# Fitting an antibody Fv to a Companilactobacillus phage protein

A helical glutamate stands out on this Companilactobacillus phage protein: the starting antibody meets it with a salt bridge, a hydrogen bond and leucines from both chains. Every structure and outcome here is computed, and none comes from a binding measurement.

Target: MDMKQVLNIKMVSDSEFKVDVGSDVKERELEFGITDVMYHLVIKYMEYKDMKMTDSNFDKTANEYCSALNNQLHIMHDIKADKGSN

Starting design: VH: EVQLVESGPALVKPTQTLTLTCSFSGFSLSTDGVGVSWIRQPPGKALEWLALILRFQGSDYITYSSSLKTRLTISKDTSKSQVVLTMTNMDPVDTATYYCARVNKENPLSLGDLDLWGRGTLVTVSS VL: QPVLTQPPSASGTPGQRVTISCSGSSSSIGNLLISWYQQVPGTAPKLLIYGSLFRPSGVPDRFSGSKSATSASLAISGLQSEDEADYYCAALVNSSPRRLVFGGGTKLTVL

The two are predicted to dock like this:
């Protein structure tokens, strides 16, 4: 079985990205892939800060990452709705 | 060396417009996740956030204190490594030390952090 | 706009552990990324804690942050005389657009 391309992210410039979702990708497939990436980001950050890999430490760090994602989504929306820049 | 320095008038008369310049070195406002914020502190009182300009995914994101929004304008000149804050209709209650500080989002958890501050400049508003 | 409330003062003796709280007015603070700043009198503030829990490089591990659904706390263990300063919590609050808000500050006295 060939691997299925779900998401292609290319850096167009230092701060700009082009995002393409595969044409035959189900919404569930995309969401699981993104969640897998977010999980690994949380684990990598805990390793970077030399945290013990306990359930409690994961819960705290993951909760702060959820708060951070919420901030970033709202900033993206503000920019696209032209609320923050004017 | 990474640093920020505030400059502007030490004395402003009521109703005048204050213009403050934050001159910085060692970083760029074209870098995603990097920005500058202005904060003031009246003598003996709490810190009060004024404005932010932040580079976010190829765009500049600008936001202001809700109570002061109509009096504030923040802008940048990337070629001069400067950020400018303009505050209109100054009043004696606006007497404060004004700081500029760097926002440096290295990861999602540091968004909005002011990791490096200028030494501040005192602005007195008096007739 | 959410308000971050801190006690106006706190005190301790050298070697003790002191906590400083930061609470939200009408919304859950648990959804906010809390930062803490130290301001020694006559100087600019310095970042102590970001992401509610984490220390930047160069900040001693006797400073720690924690957060619950309703409050955030800065803890200082092994209190030293040089810890005498003003302490501020801050966060980007849930508004459109996002705004940075500081708490009212806590003056820590070391006896």
């Amino acid at each position: 079985m060939d691997m299925k391309q779900v998401l292609n992210i290319k850096m167009v410039s230092d701060s700009e990205f082009k995002v393409d979702v595969g044409s035959d990708v189900k919404e569930r497939e995309l969401e699981f892939g993104i969640t897998d990436v977010m999980y690994h980001l949380v684990i990598k950050y805990m390793e970077y800060k030399d945290m013990k890999m306990t359930d409690s430490n994961f819960d705290k760090t993951a909760n702060e990452y959820c708060s951070a994602l919420n901030n970033q989504l709202h900033i993206m929306h503000d920019i696209k709705a032209d609320k923050g820049s004017n | 060396e990474v640093q920020l320095v505030e400059s502007g008038p030490a004395l402003v008369k009521p109703t005048q417009t204050l213009t403050l310049t934050c001159s910085f070195s060692g970083f760029s406002l074209s870098t995603d996740g990097v920005g500058v914020s202005w904060i003031r502190q009246p003598p003996g009182k709490a810190l009060e956030w004024l404005a932010l300009i932040l580079r976010f995914q190829g765009s500049d994101y600008i936001t202001y204190s809700s109570s002061l929004k109509t009096r504030l304008t923040i802008s940048k000149d990337t070629s001069k490594s400067q950020v400018v804050l303009t505050m209109t209709n100054m009043d004696p209650v606006d007497t404060a030390t004004y700081y500029c500080a760097r926002v440096n989002k290295e990861n999602p958890l540091s968004l909005g952090d002011l990791d490096l501050w200028g030494r501040g400049t005192l602005v007195t508003v008096s007739s | 706009q959410p308000v971050l409330t801190q006690p106006p003062s706190a005190s301790g003796t050298p070697g003790q552990r002191v906590t400083i709280s930061c609470s939200g007015s009408s919304s859950s603070i648990g959804n906010l990324l809390i930062s803490w700043y130290q301001q020694v009198p006559g100087t600019a503030p310095k970042l102590l804690i970001y992401g509610s829990l984490f220390r930047p490089s160069g900040v001693p591990d006797r400073f720690s942050g924690s957060k619950s659904a309703t409050s955030a706390s800065l803890a200082i263990s092994g209190l030293q005389s040089e810890d005498e300063a003003d302490y501020y919590c801050a966060a980007l609050v849930n508004s459109s657009p996002r705004r940075l808000v500081f708490g009212g500050g806590t003056k820590l006295t070391v006896l």

Numbering is sequential along each chain, and residues without a chain label, such as that glutamate, E64, are the target's. Each candidate is built on, and compared with, the best design so far.

## Candidate 1

Heavy-chain D32Y/D60E and light-chain P97G replace, respectively, an aspartate against S15, another without steady contact, and a proline grazing D78, K83 and G84. The set is computed to be neutral and is not kept. The tyrosine adds M11, F17 and a backbone bond to D14, perhaps offset by contacts lost at G84 and S85.

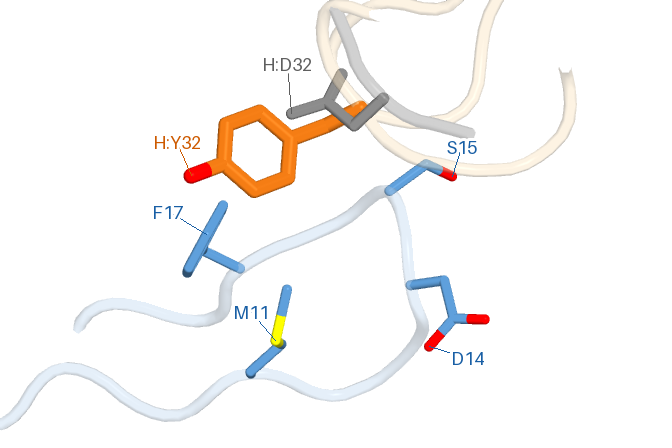
Heavy-chain D32Y, old side chain gray and new orange, with target M11, D14, S15 and F17 in blue. Dashes in these pictures mark polar contacts in a single prediction; the text follows the consensus of the predictions, so the two can differ.

## Candidate 2

Heavy-chain G58H alters a glycine backbone-bonded to S15, while light-chain L92F/S96G replaces a leucine brushing N71 and a serine hydrogen-bonded to D78. Together they are computed to be unfavorable. No reliable binding geometry emerges, so contacts cannot explain why.

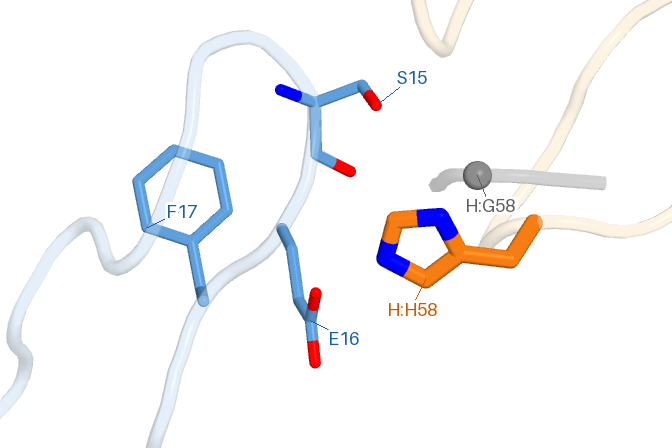
Heavy-chain G58H with target S15, E16 and F17.

## Candidate 3

Light-chain G51F puts a ring where glycine only skims E64. The computed effect is negligible, and glycine stays. Phenylalanine lies against Y45, E64, Y65 and A68, but this extra packing brings no evident benefit.

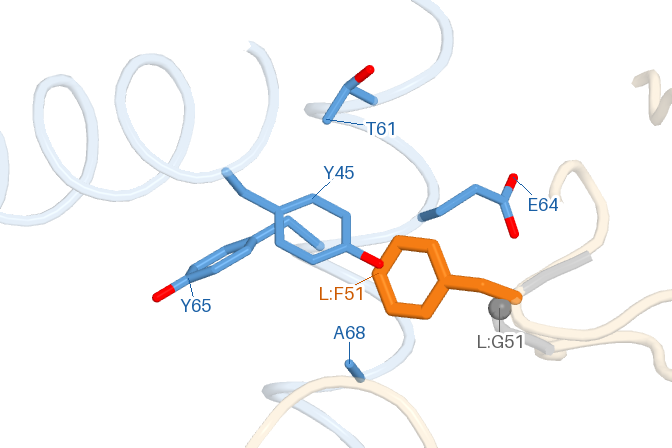
Light-chain G51F with target Y45, E64, Y65 and A68.

## Candidate 4

Heavy-chain Y61M removes a tyrosine that contacts I75, I79 and G84 and hydrogen-bonds to D78; light-chain S52A removes a hydroxyl bonded to E64. This pair is computed to be strongly unfavorable. The modelled complex is uncertain, but neither replacement can supply the old hydrogen bond, so either loss may matter.

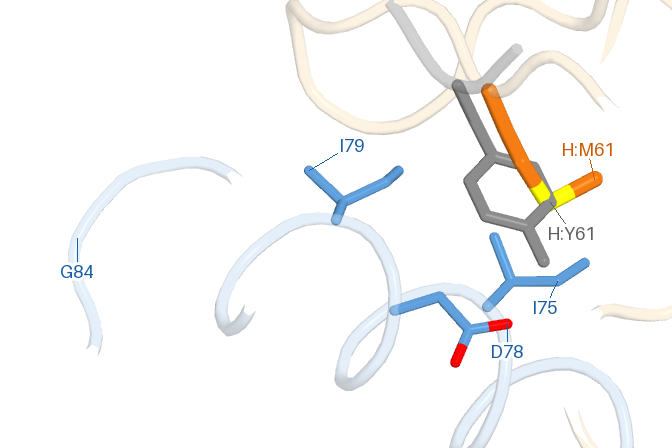
Heavy-chain Y61M with target I75, D78, I79 and G84.

## Candidate 5

Heavy-chain D32N turns the acid resting against S15 into an amide. Computed to be favorable, it is carried forward. Asparagine keeps that contact and heavy-chain R55 gains a hydrogen bond to S15, although an S85 contact and an S67 bond disappear. Removing negative charge near D14 and E16 may help, a benefit possibly masked by other changes in candidate 1.

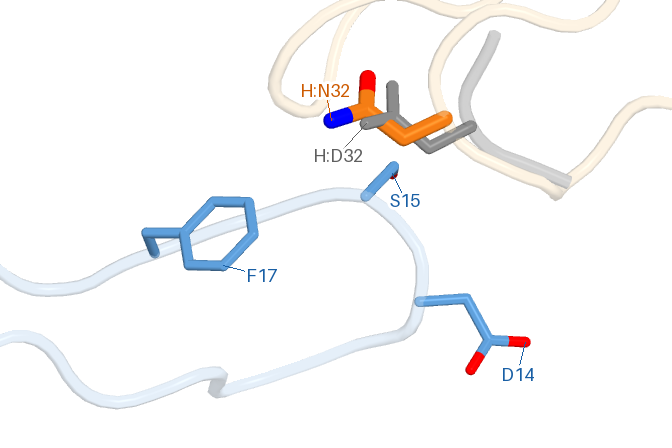
Heavy-chain D32N with target D14, S15 and F17.

## Candidate 6

Heavy-chain L54F enlarges a leucine that just reaches I75. The substitution is computed to be unfavorable. The ring finds no lasting partner, and heavy-chain R55 and G58 lose their bonds to S15, suggesting that its bulk displaces CDR-H2.

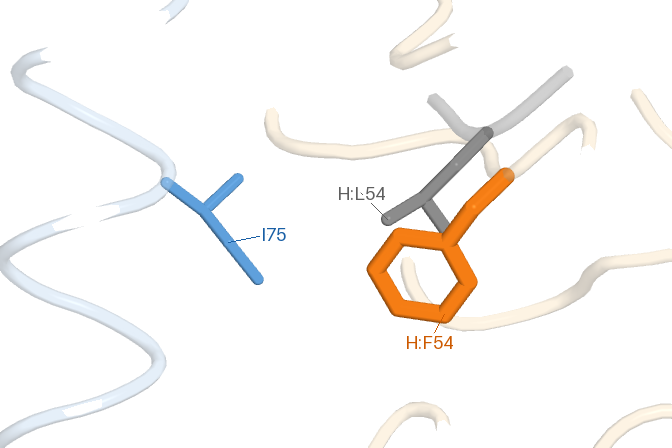
Heavy-chain L54F with target I75.

## Candidate 7

Light-chain F54V/P97K replaces a ring lying on Y45 and M51 and the proline near D78, K83 and G84. The computed result is unfavorable. Valine only grazes Y45 and K49, while lysine forms a salt bridge with D82. Reduced packing and lost bonds to S15 and G84 may outweigh that bridge.

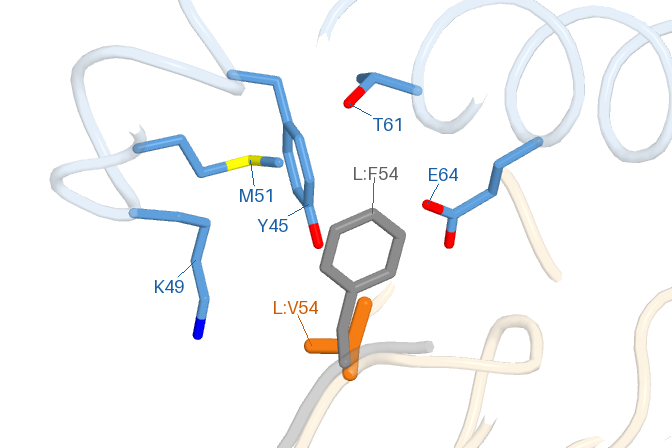
Light-chain F54V with target Y45, K49 and M51.

## Candidate 8

Heavy-chain Q57M/N107D/P108M changes a glutamine skimming S15, F17 and M76, an asparagine without steady contact, and a proline against Y65. The combination is computed to be favorable and is kept. Heavy-chain M57 settles against F17 and M76, heavy-chain D107 hydrogen-bonds to Y45, and heavy-chain M108 spans L41, V42, Y45 and Y65. Flexible methionines plausibly suit these nonpolar patches, though no substitution is isolated.

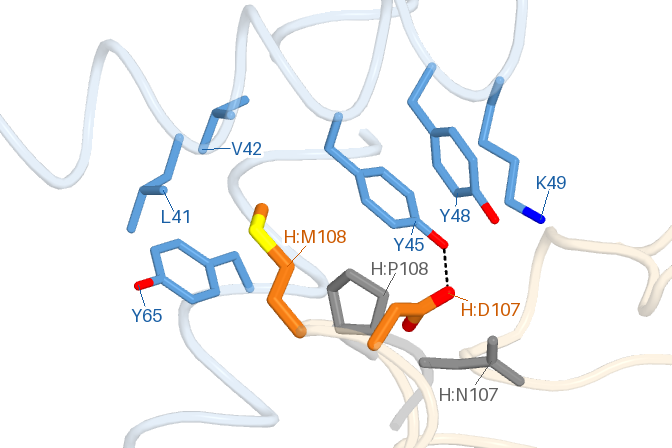
Heavy-chain N107D/P108M with target L41, V42, Y45 and Y65.

## Candidate 9

Heavy-chain M108P takes methionine away from L41, V42, Y45 and Y65. Light-chain P97G/R99Q changes a proline brushing D78 and N86 and an arginine with no steady target partner. This is computed to be unfavorable. The restored proline reaches only Y45 and Y65, and hydrogen bonds to Q72, H74 and D78 vanish; either kind of loss could contribute.

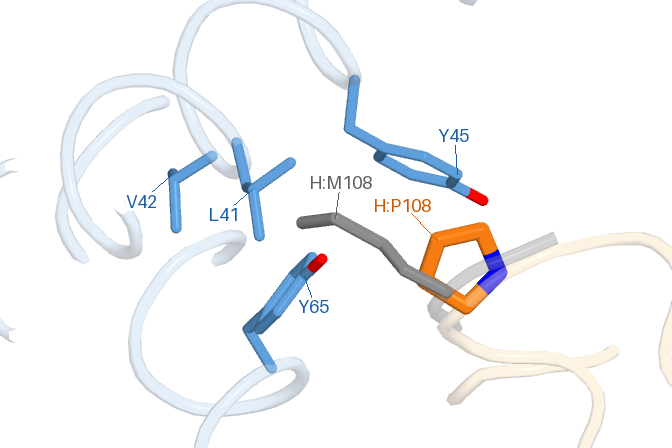
Heavy-chain M108P with target L41, V42, Y45 and Y65.

## Candidate 10

Heavy-chain L109R/L111P replaces one leucine on Y45, E64 and Y65 and another on N71, Q72 and I75. Light-chain F54V removes the ring on Y45, K49 and M51. The computed outcome is strongly unfavorable. Arginine keeps its predecessor's partners and hydrogen-bonds to Y45, but heavy-chain D107 loses Y45, and proline and valine hardly reach the target. Lost packing and a reshaped CDR-H3 are plausible causes.

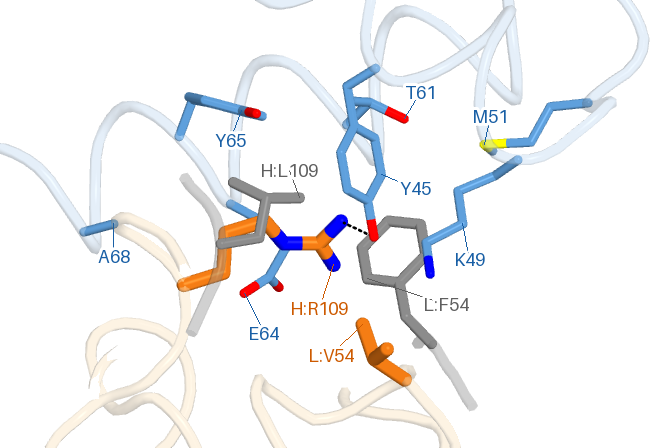
Heavy-chain L109R and light-chain F54V with target Y45, K49, M51, E64 and Y65.

## Candidate 11

Heavy-chain M57F changes the methionine on F17 and M76; light-chain G51I/F54A changes the glycine near E64 and the ring on Y45, K49 and M51. Computed to be neutral, they are left behind. The new phenylalanine retains both partners, and isoleucine meets Y45, perhaps compensating for alanine's short reach.

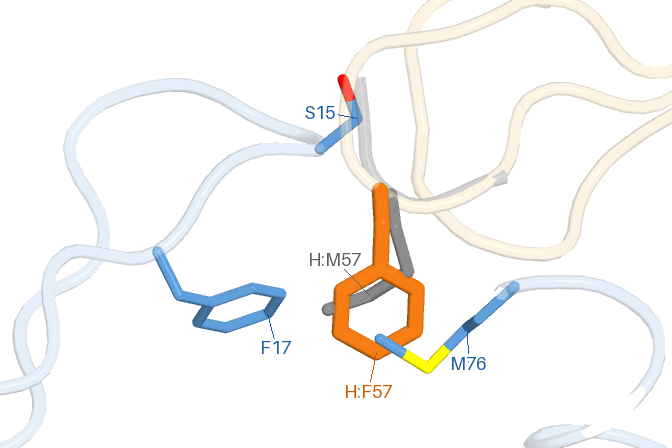
Heavy-chain M57F with target F17 and M76.

## Candidate 12

Heavy-chain L111I reshapes the side chain on N71, Q72 and I75, and light-chain G51Y replaces the glycine beside E64. The pair is computed to be unfavorable. Tyrosine contacts Y45, E64 and A68, but isoleucine misses N71, and contacts with V42 and M76 drop away. Since phenylalanine is tolerated at light-chain 51, isoleucine's branching is a suspect, though unproven.

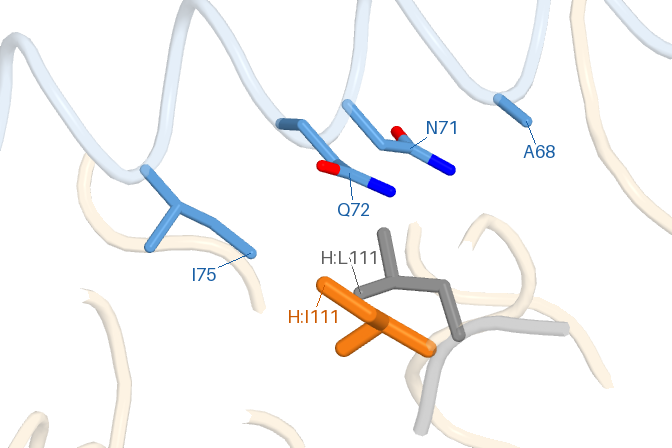
Heavy-chain L111I with target N71, Q72 and I75.

## Candidate 13

Light-chain L53F replaces a leucine lying along K60 and E64. The prediction barely moves, so leucine stays. The ring touches the same residues, suggesting that either side chain adequately covers their hydrocarbon stems.

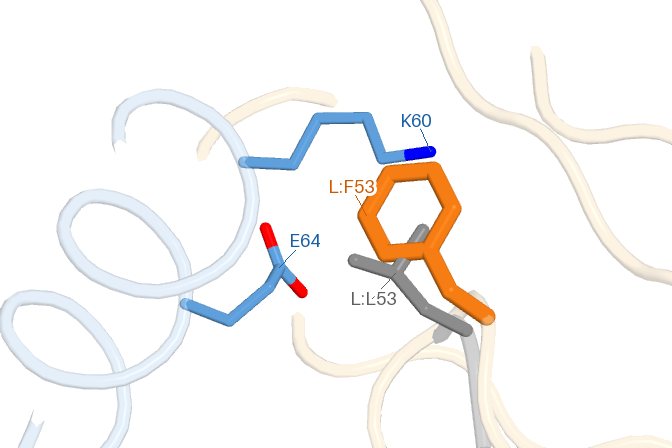
Light-chain L53F with target K60 and E64.

## Candidate 14

Light-chain F54Y/R55Y alters the ring on Y45, K49 and M51 and an arginine whose backbone bonds to K49. The change is computed to be neutral and is not adopted. Light-chain Y54 hydrogen-bonds to T61 and reaches E64, while both positions loosen their hold on K49, possibly an even trade.

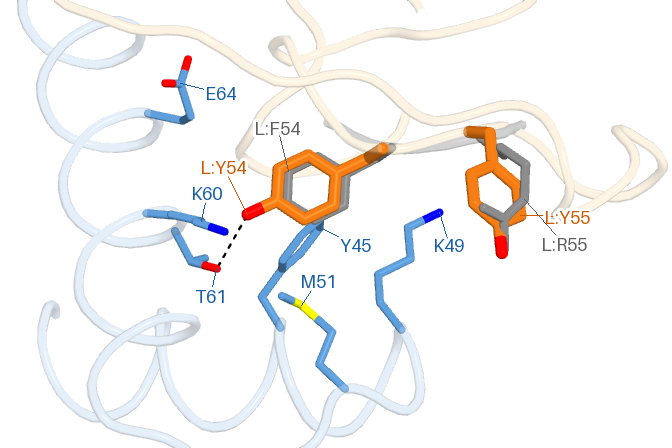
Light-chain F54Y/R55Y with target Y45, K49, M51, T61 and E64.

## Candidate 15

Heavy-chain L111Y and light-chain L92D replace the leucine on N71, Q72 and I75 and the one brushing N71. They are computed to be unfavorable. Aspartate hydrogen-bonds to N71, but tyrosine misses Q72, and bonds to Q72 and S15 disappear elsewhere. The larger ring may fit poorly, or the new charge may be costly to bury.

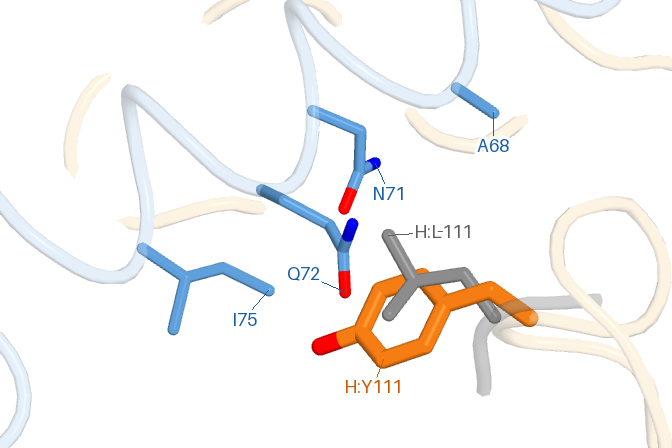
Heavy-chain L111Y with target N71, Q72 and I75.

## Candidate 16

Heavy-chain M57N/S59Y changes the methionine on F17 and M76 and a serine against I79. With essentially no computed difference, neither is kept. Asparagine holds only M76, while tyrosine retains I79 and adds a hydrogen bond to K80 that may balance the loss.

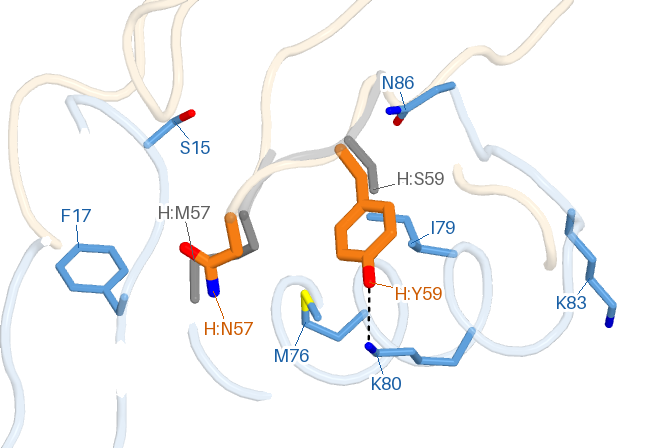
Heavy-chain M57N/S59Y with target F17, M76, I79 and K80.

## Candidate 17

Heavy-chain G112F replaces a glycine lacking steady contact, and light-chain L32N a leucine grazing E64 and S67. The pair is computed to be favorable and is retained. Phenylalanine rests on I75, while asparagine hydrogen-bonds to N71 and, through its backbone, to S67. New contacts also form with N86. Both substitutions seem to match their partners' polarity, but their contributions cannot be separated.

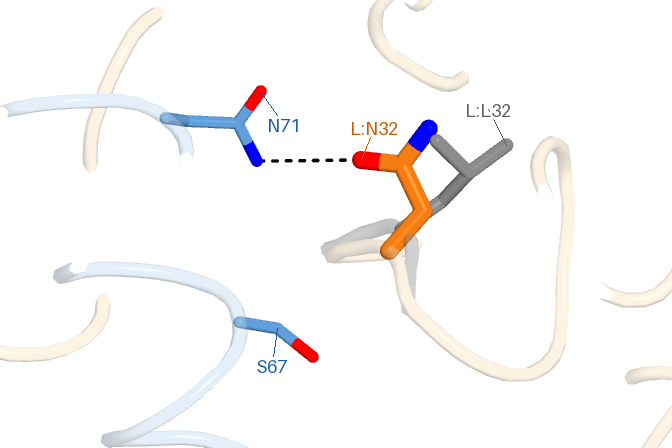
Light-chain L32N with target S67 and N71.

## The resulting design

Candidate 17 is the best overall, computed to be far more favorable than the start, with a confidently predicted interface. It carries heavy-chain D32N/Q57M/N107D/P108M/G112F and light-chain L32N.

Final design: VH: EVQLVESGPALVKPTQTLTLTCSFSGFSLSTNGVGVSWIRQPPGKALEWLALILRFMGSDYITYSSSLKTRLTISKDTSKSQVVLTMTNMDPVDTATYYCARVNKEDMLSLFDLDLWGRGTLVTVSS VL: QPVLTQPPSASGTPGQRVTISCSGSSSSIGNNLISWYQQVPGTAPKLLIYGSLFRPSGVPDRFSGSKSATSASLAISGLQSEDEADYYCAALVNSSPRRLVFGGGTKLTVL

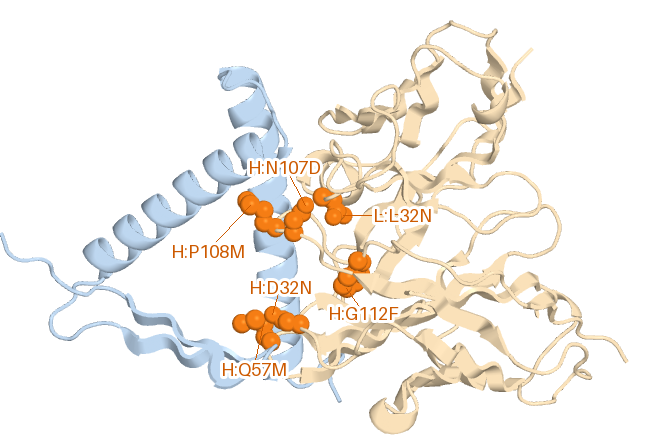
The final complex, target pale blue and binder pale orange, with side chains that differ from the start as orange spheres.

## What this target wants

The predictions favor nonpolar side chains on two helical patches. Heavy-chain M108 and L109 cover the surface around Y45 and Y65, while heavy-chain F56, Y61, L111 and F112 gather around I75.

They also favor matched polar partners: light-chain S52 and K67 for E64, light-chain N32 for S67 and N71, heavy-chain D107 for Y45, the heavy-chain Y61 hydroxyl for D78, and a neutral amide at heavy-chain 32 beside S15.

Heavy-chain 57 and light-chain 53 appear tolerant, and extra packing at light-chain 51 brings no predicted gain. The predictions disfavor phenylalanine at heavy-chain 54. On the weaker evidence of combined substitutions, they also argue against replacing heavy-chain L111, restoring heavy-chain P108, placing valine at light-chain 54, or removing the hydroxyls that meet D78 and E64.